Scientist: The target is a response regulator from Cytophagales, possibly a single domain of it: METQFTNSESRPTVLLVDDDEEDRMLMRMALESMEMSVPVQEFESGEKLLSFLHQETNGSSTAALNSWIVILDKYMPGMSGFDTLQQIKENPLWQRIPIVLFVNTQNQGEMELCVDLGATVCISKPLYFEEIKELMRQVYQHWLAQTSATSAQNLPIQ

The starting minibinder is: MSKIERLKRKVAKLLALALEAAKQLAKRGEPYGKKAIEELGKTIDYESPNFEEEAKEIIKKFKEVVDKSGNENLKKRFEKVLSQ

Computed backbone of the complex, before any changes:
């Protein structure tokens, strides 16, 4: 049985950052329900995500940084999603990583801060599994389409 | 967060645990597992005016699936969420 699709390195890896194990499981299950294999890594805190980013960019080429999508919850003990977002955007090696941050969209101050800090998408965290599936599909397909459109523009005729 | 919104979150988390249990049952070849996957994905109207009462029965169904799996970790997680 073939175990892998050959071009998985060209697909972005979703980095799920949320301290709630069950919410992370819902999001992983939603990504697994997609028609394609989606690489996923989970982090239970902002600190652990930042440690991963440091490890991956220490002494390494920065060429692969656009291969990540971060999905980040605001409400975490210790380092919040806002704190995490800020540290990512202040680092020149990481500032281009696309970030979806879950905030209370009815709180105008949170929405403004999310945008000002440079999150790519500021949205309410869906509660229900069917909505989580649709969100994950839209987020991942949006990034995949952006990559494909850029590549298609530069493809040879044959 | 309102009382009803907390209940909706609780139900959604319990559903995830029940679906995981159903997947494990299906992997073992138990017909109940496939049936449970189909039924669990289609049964919840979170906006029902009677959701609070309906949630009691829905949670009982979720617990039956988790219990049938025999997975002690899923049982512990289920009880943790239920008690929140």

Colleague: The structures and effects we discuss are computed predictions, and none has been verified by measurement.

Scientist: The first variant is K8→E + R9→Y + A16→P + L19→F, all in the binder's first helix. K8 rests on target Y128, R9 on L127, A16 on L26, and L19 on M29 and F129. What does this do to target engagement?

Colleague: It probably weakens it, so the starting sequence remains the working design. No reliable bound arrangement emerges. Proline may disrupt the helix, but any of these changes could contribute.

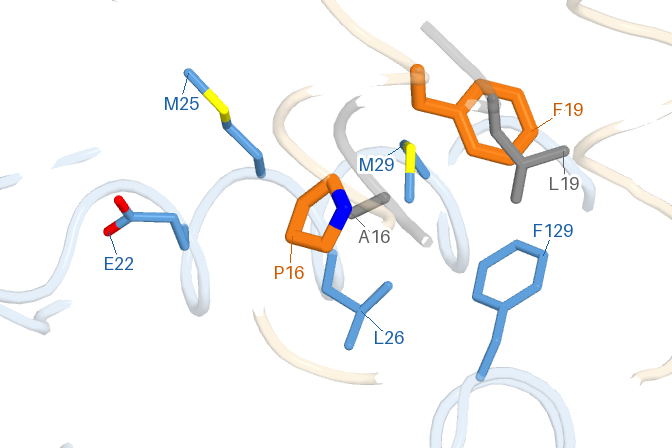
A16→P and L19→F near target L26, M29 and F129, with old side chains gray, new ones orange and target residues blue. Each close-up shows one of several predicted models, with close polar atoms joined by dashes; the text goes by what most predictions agree on, which may be fewer bonds.

Scientist: Binder K13, in the same helix, forms a salt bridge with target D20 and leans on E22. Could K13→M weaken the interaction?

Colleague: Yes, it likely weakens it greatly, so K13 stays. The variant finds no convincing placement. Methionine cannot form the salt bridge and apparently offers nothing to make up for it.

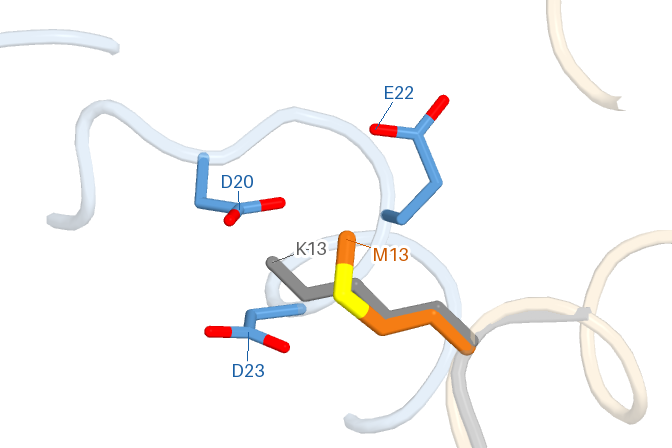
K13→M laid onto the earlier design's pose, near target D20, E22 and D23.

Scientist: Binder K27, further along that helix, makes no lasting target contact. Does K27→E strengthen or weaken the complex?

Colleague: It is predicted to strengthen it, and this becomes the working design. E27 makes no lasting contact either. Elsewhere, binder T43 meets target E130, while binder E47 loses its hydrogen bond to target Y128. These contacts don't clearly explain the gain.

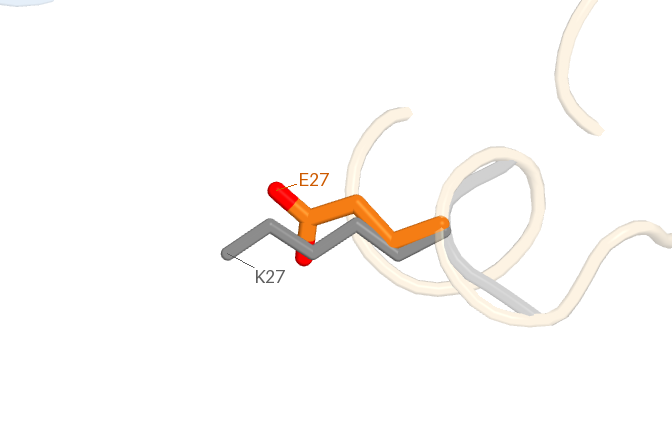
K27→E, with the old binder laid onto the new pose and no target residue close enough to draw.

Scientist: Binder Y46 sits in a loop and lies against target Y128. How would Y46→V change the interaction?

Colleague: It would likely weaken it severely, so we keep Y46. The complex has no dependable structure. Valine probably lacks the reach and broad face that let one aromatic ring settle against another.

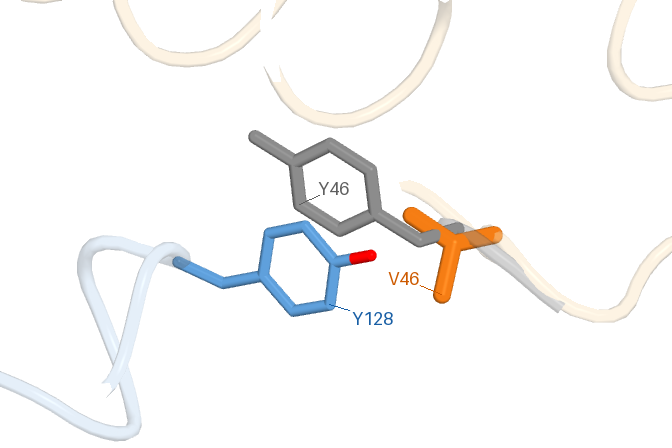
Y46→V laid onto the earlier design's pose, beside target Y128.

Scientist: Back to binder K13, which contacts target D20 and E22. After K13→R, does the binder bind more or less avidly?

Colleague: Much less avidly, the predictions suggest, and lysine stays. No credible binding mode appears. Arginine keeps the positive charge, so charge alone is evidently insufficient. Its broader tip may fit poorly here.

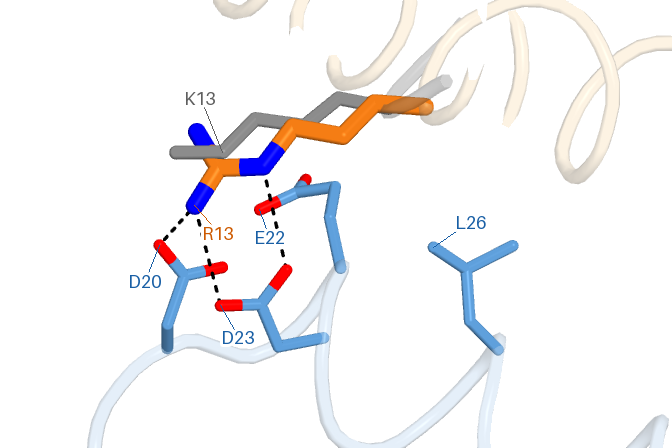
K13→R near target D20, E22, D23 and L26.

Scientist: Binder A12, in the first helix, only grazes target L26, L127 and Y128. Does A12→V reduce affinity?

Colleague: No, predicted affinity rises sharply, and V12 joins the working design. It sits firmly against target L26 and Y128, although binder T43 loses contact with target E130. Valine's extra methyl groups probably fill a hydrophobic gap that alanine leaves open.

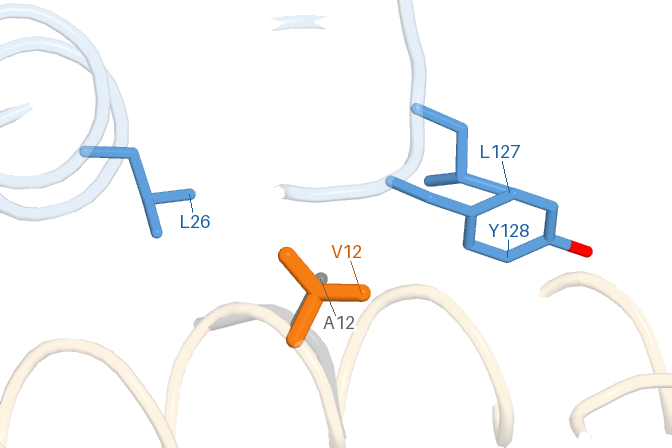
A12→V among target L26, L127 and Y128.

Scientist: With V12 in place, binder K13 still pairs with target D20 and touches E22. What consequence do you predict for K13→A?

Colleague: Probably far weaker engagement, so the change is dropped. A13 still touches target E22, but the salt bridge is gone. A lone methyl group presumably supplies too little packing to compensate.

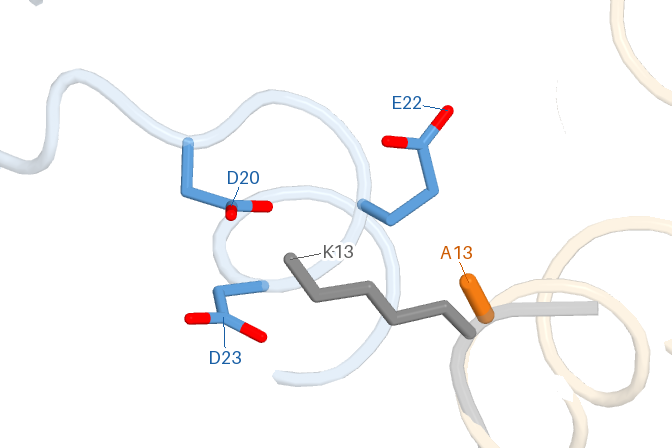
K13→A near target D20, E22 and D23.

Scientist: Next is K13→L + E20→A + R77→K + V81→F. In the binder's first helix, K13 contacts target D20 and E22, while E20 pairs with target R28 and touches M29. In its fourth, R77 forms salt bridges with target E21 and E22, and V81 touches E22. Could this weaken the interaction?

Colleague: Unlikely; it should strengthen it, and all of these changes carry forward. The binder shifts position. L13 lies against target E22 and L26, and F81 against E22 and M25. A20 just brushes target M29, and K77 has no stable partner.

Binder R9 leaves target L127 and gains a salt bridge with E22. Binder V12 and A16 reach target F129, while A16 leaves L26 and binder L17 leaves E22. Nonpolar packing and the repositioned arginine may outweigh the lost salt bridges, but no single change can be credited.

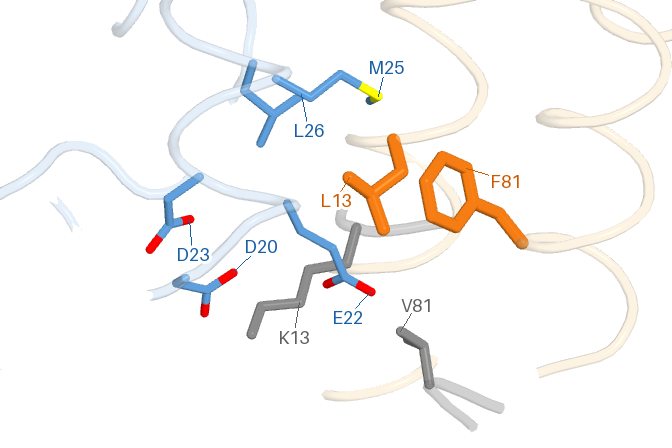
K13→L and V81→F near target D20, E22, M25 and L26.

Scientist: Now consider R9→H + L19→V + K23→E + E47→G. Binder R9 forms salt bridges with target D20, E22 and D23, and L19 rests on target F129. Binder K23 hydrogen-bonds to the backbone of target E32, and the binder's loop residue E47 to target Y128. Is the complex stronger or weaker?

Colleague: Much weaker in the prediction, so none is kept. The binding position becomes uncertain. Histidine is shorter than arginine and mostly neutral, which may suit the acidic patch poorly, but the other changes also remove bulk or hydrogen-bonding groups.

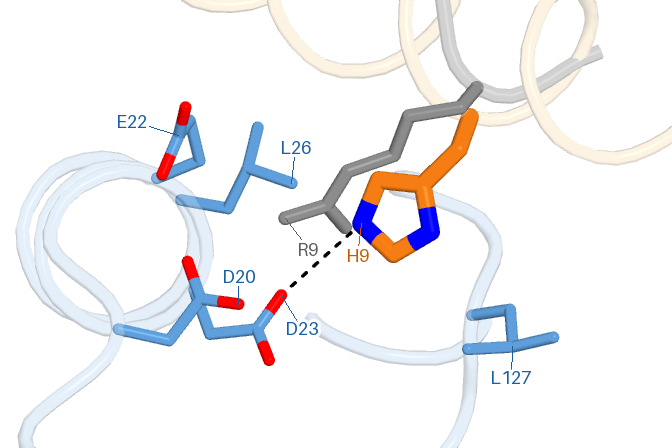
R9→H near target D20, E22, D23, L26 and L127.

Scientist: Binder V12 now touches target L26, Y128 and F129. How would going back, with V12→A, change the interaction?

Colleague: It would be expected to weaken it greatly, so V12 stays. Alanine retains only target Y128, and a new contact between binder K8 and that ring apparently cannot compensate. This supports the idea that valine fills a gap.

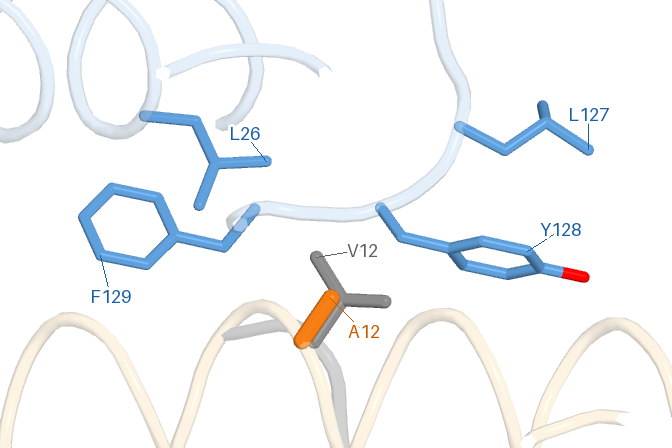
V12→A among target L26, L127, Y128 and F129.

Scientist: Binder R9 pairs with target D20, E22 and D23, while Q84, at the binder's tail, skims target E22. After R9→N + Q84→R, is binding more or less avid?

Colleague: Far less avid, by prediction, and both are discarded. N9 touches target L26 and hydrogen-bonds to the backbone of L127 and F129, while R84 forms a salt bridge with target E22. The binder moves: its M1, E5 and V12 gain contacts with target L127, Y128 and M29, respectively. However, V12 leaves target Y128, and binder L15 and A16 leave F129. Losing R9's anchoring may displace the helix, though neither change is isolated.

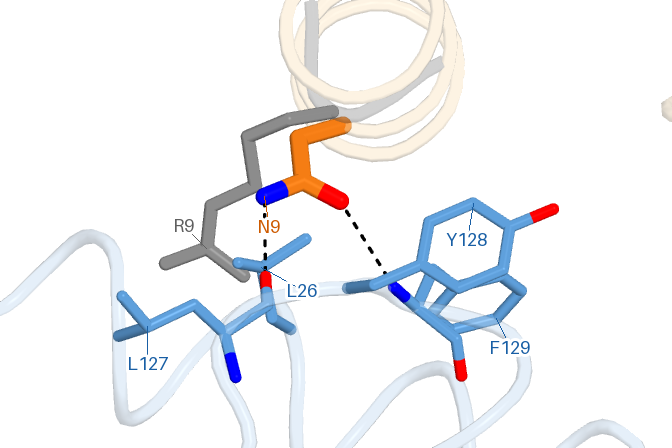
R9→N, with the old binder laid onto the new pose, near target L26, L127, Y128 and F129.

Scientist: Binder L15, in the first helix, rests on target F129, and G41, in the second, has no regular partner. Does L15→Y + G41→K reduce affinity?

Colleague: No, computed affinity increases, and both enter the working design. Y15 keeps target F129 and also packs against and hydrogen-bonds to E130. K41 touches target E130 too, though it approaches the like-charged K133. Binder K23 gains a hydrogen bond to the backbone of target S33, while V12 loses target F129. Tyrosine plausibly suits this boundary between aromatic and acidic residues, but its share of the gain is unknown.

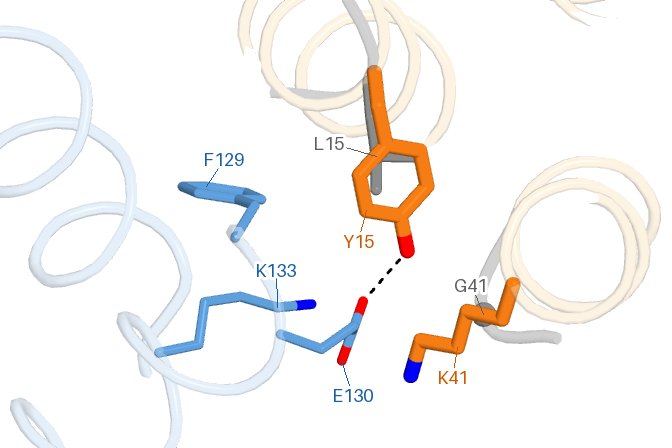
L15→Y and G41→K beside target F129, E130 and K133.

Scientist: Take L13→F + Y15→L + A20→H + K23→D, all in the first helix. L13 touches target E22 and L26, Y15 holds F129 and E130, and A20 grazes M29. K23 hydrogen-bonds to the backbone of target E32, S33 and M34. What do you predict for engagement?

Colleague: Probably much weaker engagement, so the working design stands. No trustworthy complex forms. Leucine lacks tyrosine's hydroxyl, aspartate cannot donate lysine's hydrogen bonds, and the new rings may crowd the interface. Their effects can't be separated.

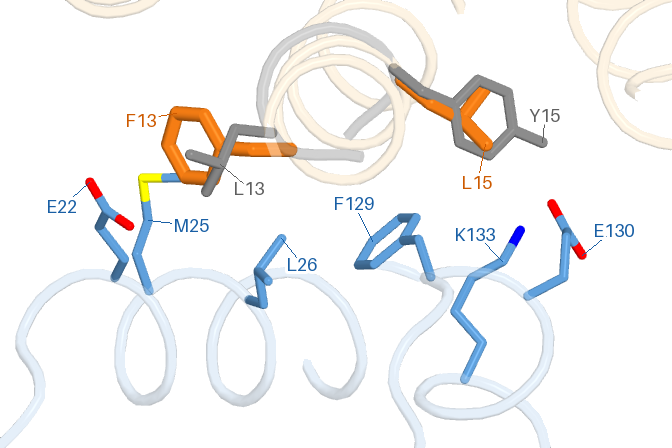
L13→F and Y15→L laid onto the earlier design's pose, near target E22, L26, F129 and E130.

Scientist: Binder A16 nestles against target M29 and F129. Could A16→V weaken the interaction?

Colleague: Yes, it likely weakens it drastically, and A16 stays. The binder no longer docks convincingly. Alanine seems to fill this space already, so a branched side chain may push the helix away.

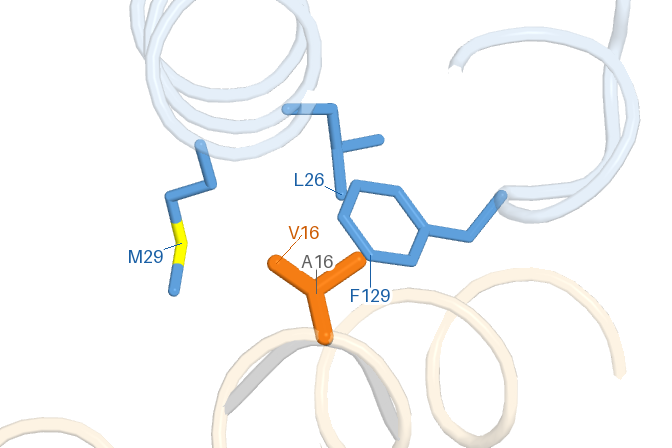
A16→V laid onto the earlier design's pose, near target L26, M29 and F129.

Scientist: What about L13→K + E27→K + I37→E + F81→I? Binder L13 touches target E22 and L26, and F81 touches E22 and M25. Neither E27 nor I37, in the second helix, holds a target contact. Does the complex strengthen or weaken?

Colleague: It is predicted to weaken greatly, so nothing carries forward. K13 gains a salt bridge with target E22 but loses L26, and I81 loses M25. K27 and E37 remain without partners. Binder R9 gives up its salt bridges with target D20 and E22 and touches L127, while Y15 stops packing against target E130. Reduced nonpolar contact and R9's rearrangement may both contribute.

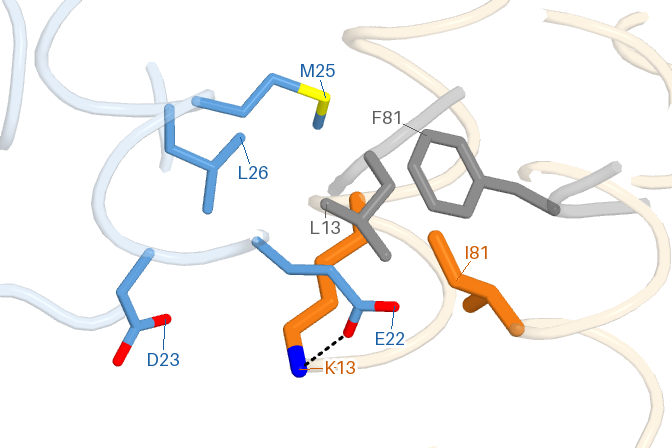
L13→K and F81→I near target E22, D23, M25 and L26.

Scientist: Binder V12 sits against target L26 and Y128. How would V12→L change the interaction?

Colleague: It would probably weaken it severely, so valine remains. The bound structure becomes unreliable. With alanine apparently too small and leucine too long, this site seems to need a close match in size.

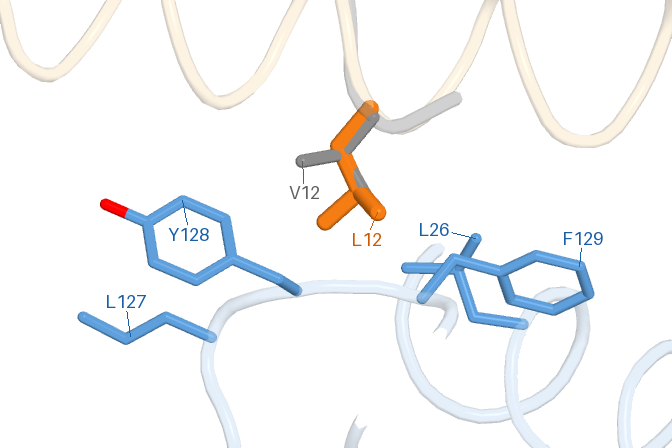
V12→L near target L26, L127, Y128 and F129.

Scientist: Which design is best overall?

Colleague: The one carrying A12→V + K13→L + L15→Y + E20→A + K27→E + G41→K + R77→K + V81→F. Its interface is confidently modelled, and it is predicted to bind far better than the start: MSKIERLKRKVVLLYALALAAAKQLAERGEPYGKKAIEELKKTIDYESPNFEEEAKEIIKKFKEVVDKSGNENLKKKFEKFLSQ

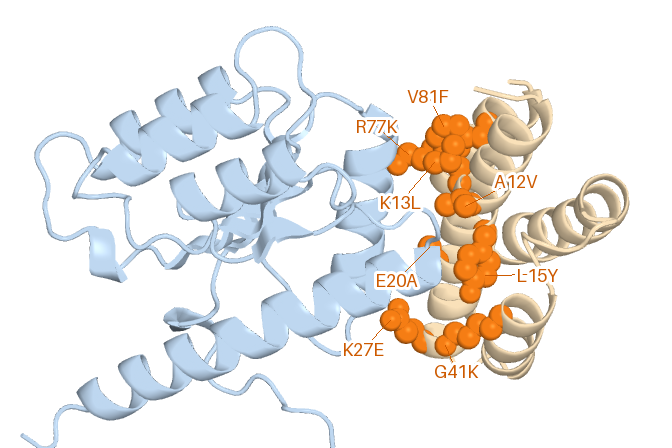
The whole final complex, with the target pale blue, the binder pale orange and side chains that differ from the start as orange spheres.

Scientist: What does this target want from a binder?

Colleague: The predictions favor a helix fitted closely against target L26, M29, Y128 and F129. The clearest evidence is for valine at binder position 12, alanine at 16 and the aromatic Y46 against target Y128.

Other preferences rest on combined changes. Binder L13 and F81 cover target E22, L26 and M25, while L17 and L19 add packing on M29 and F129. Around that core, binder R9 meets the target's acidic D20, E22 and D23, Y15 bridges F129 and E130, K23 donates hydrogen bonds to the backbone of E32 through M34, and E47 hydrogen-bonds to Y128.

The predictions argue against shrinking or lengthening binder V12, enlarging A16 or replacing Y46 with valine. Position 13 is selective, with methionine, arginine and alanine each faring much worse than lysine. Every variant replacing R9 or K23 also fares worse, though always alongside other changes. Overall, the predictions favor snug nonpolar packing bordered by well-placed polar groups, even at the cost of some salt bridges.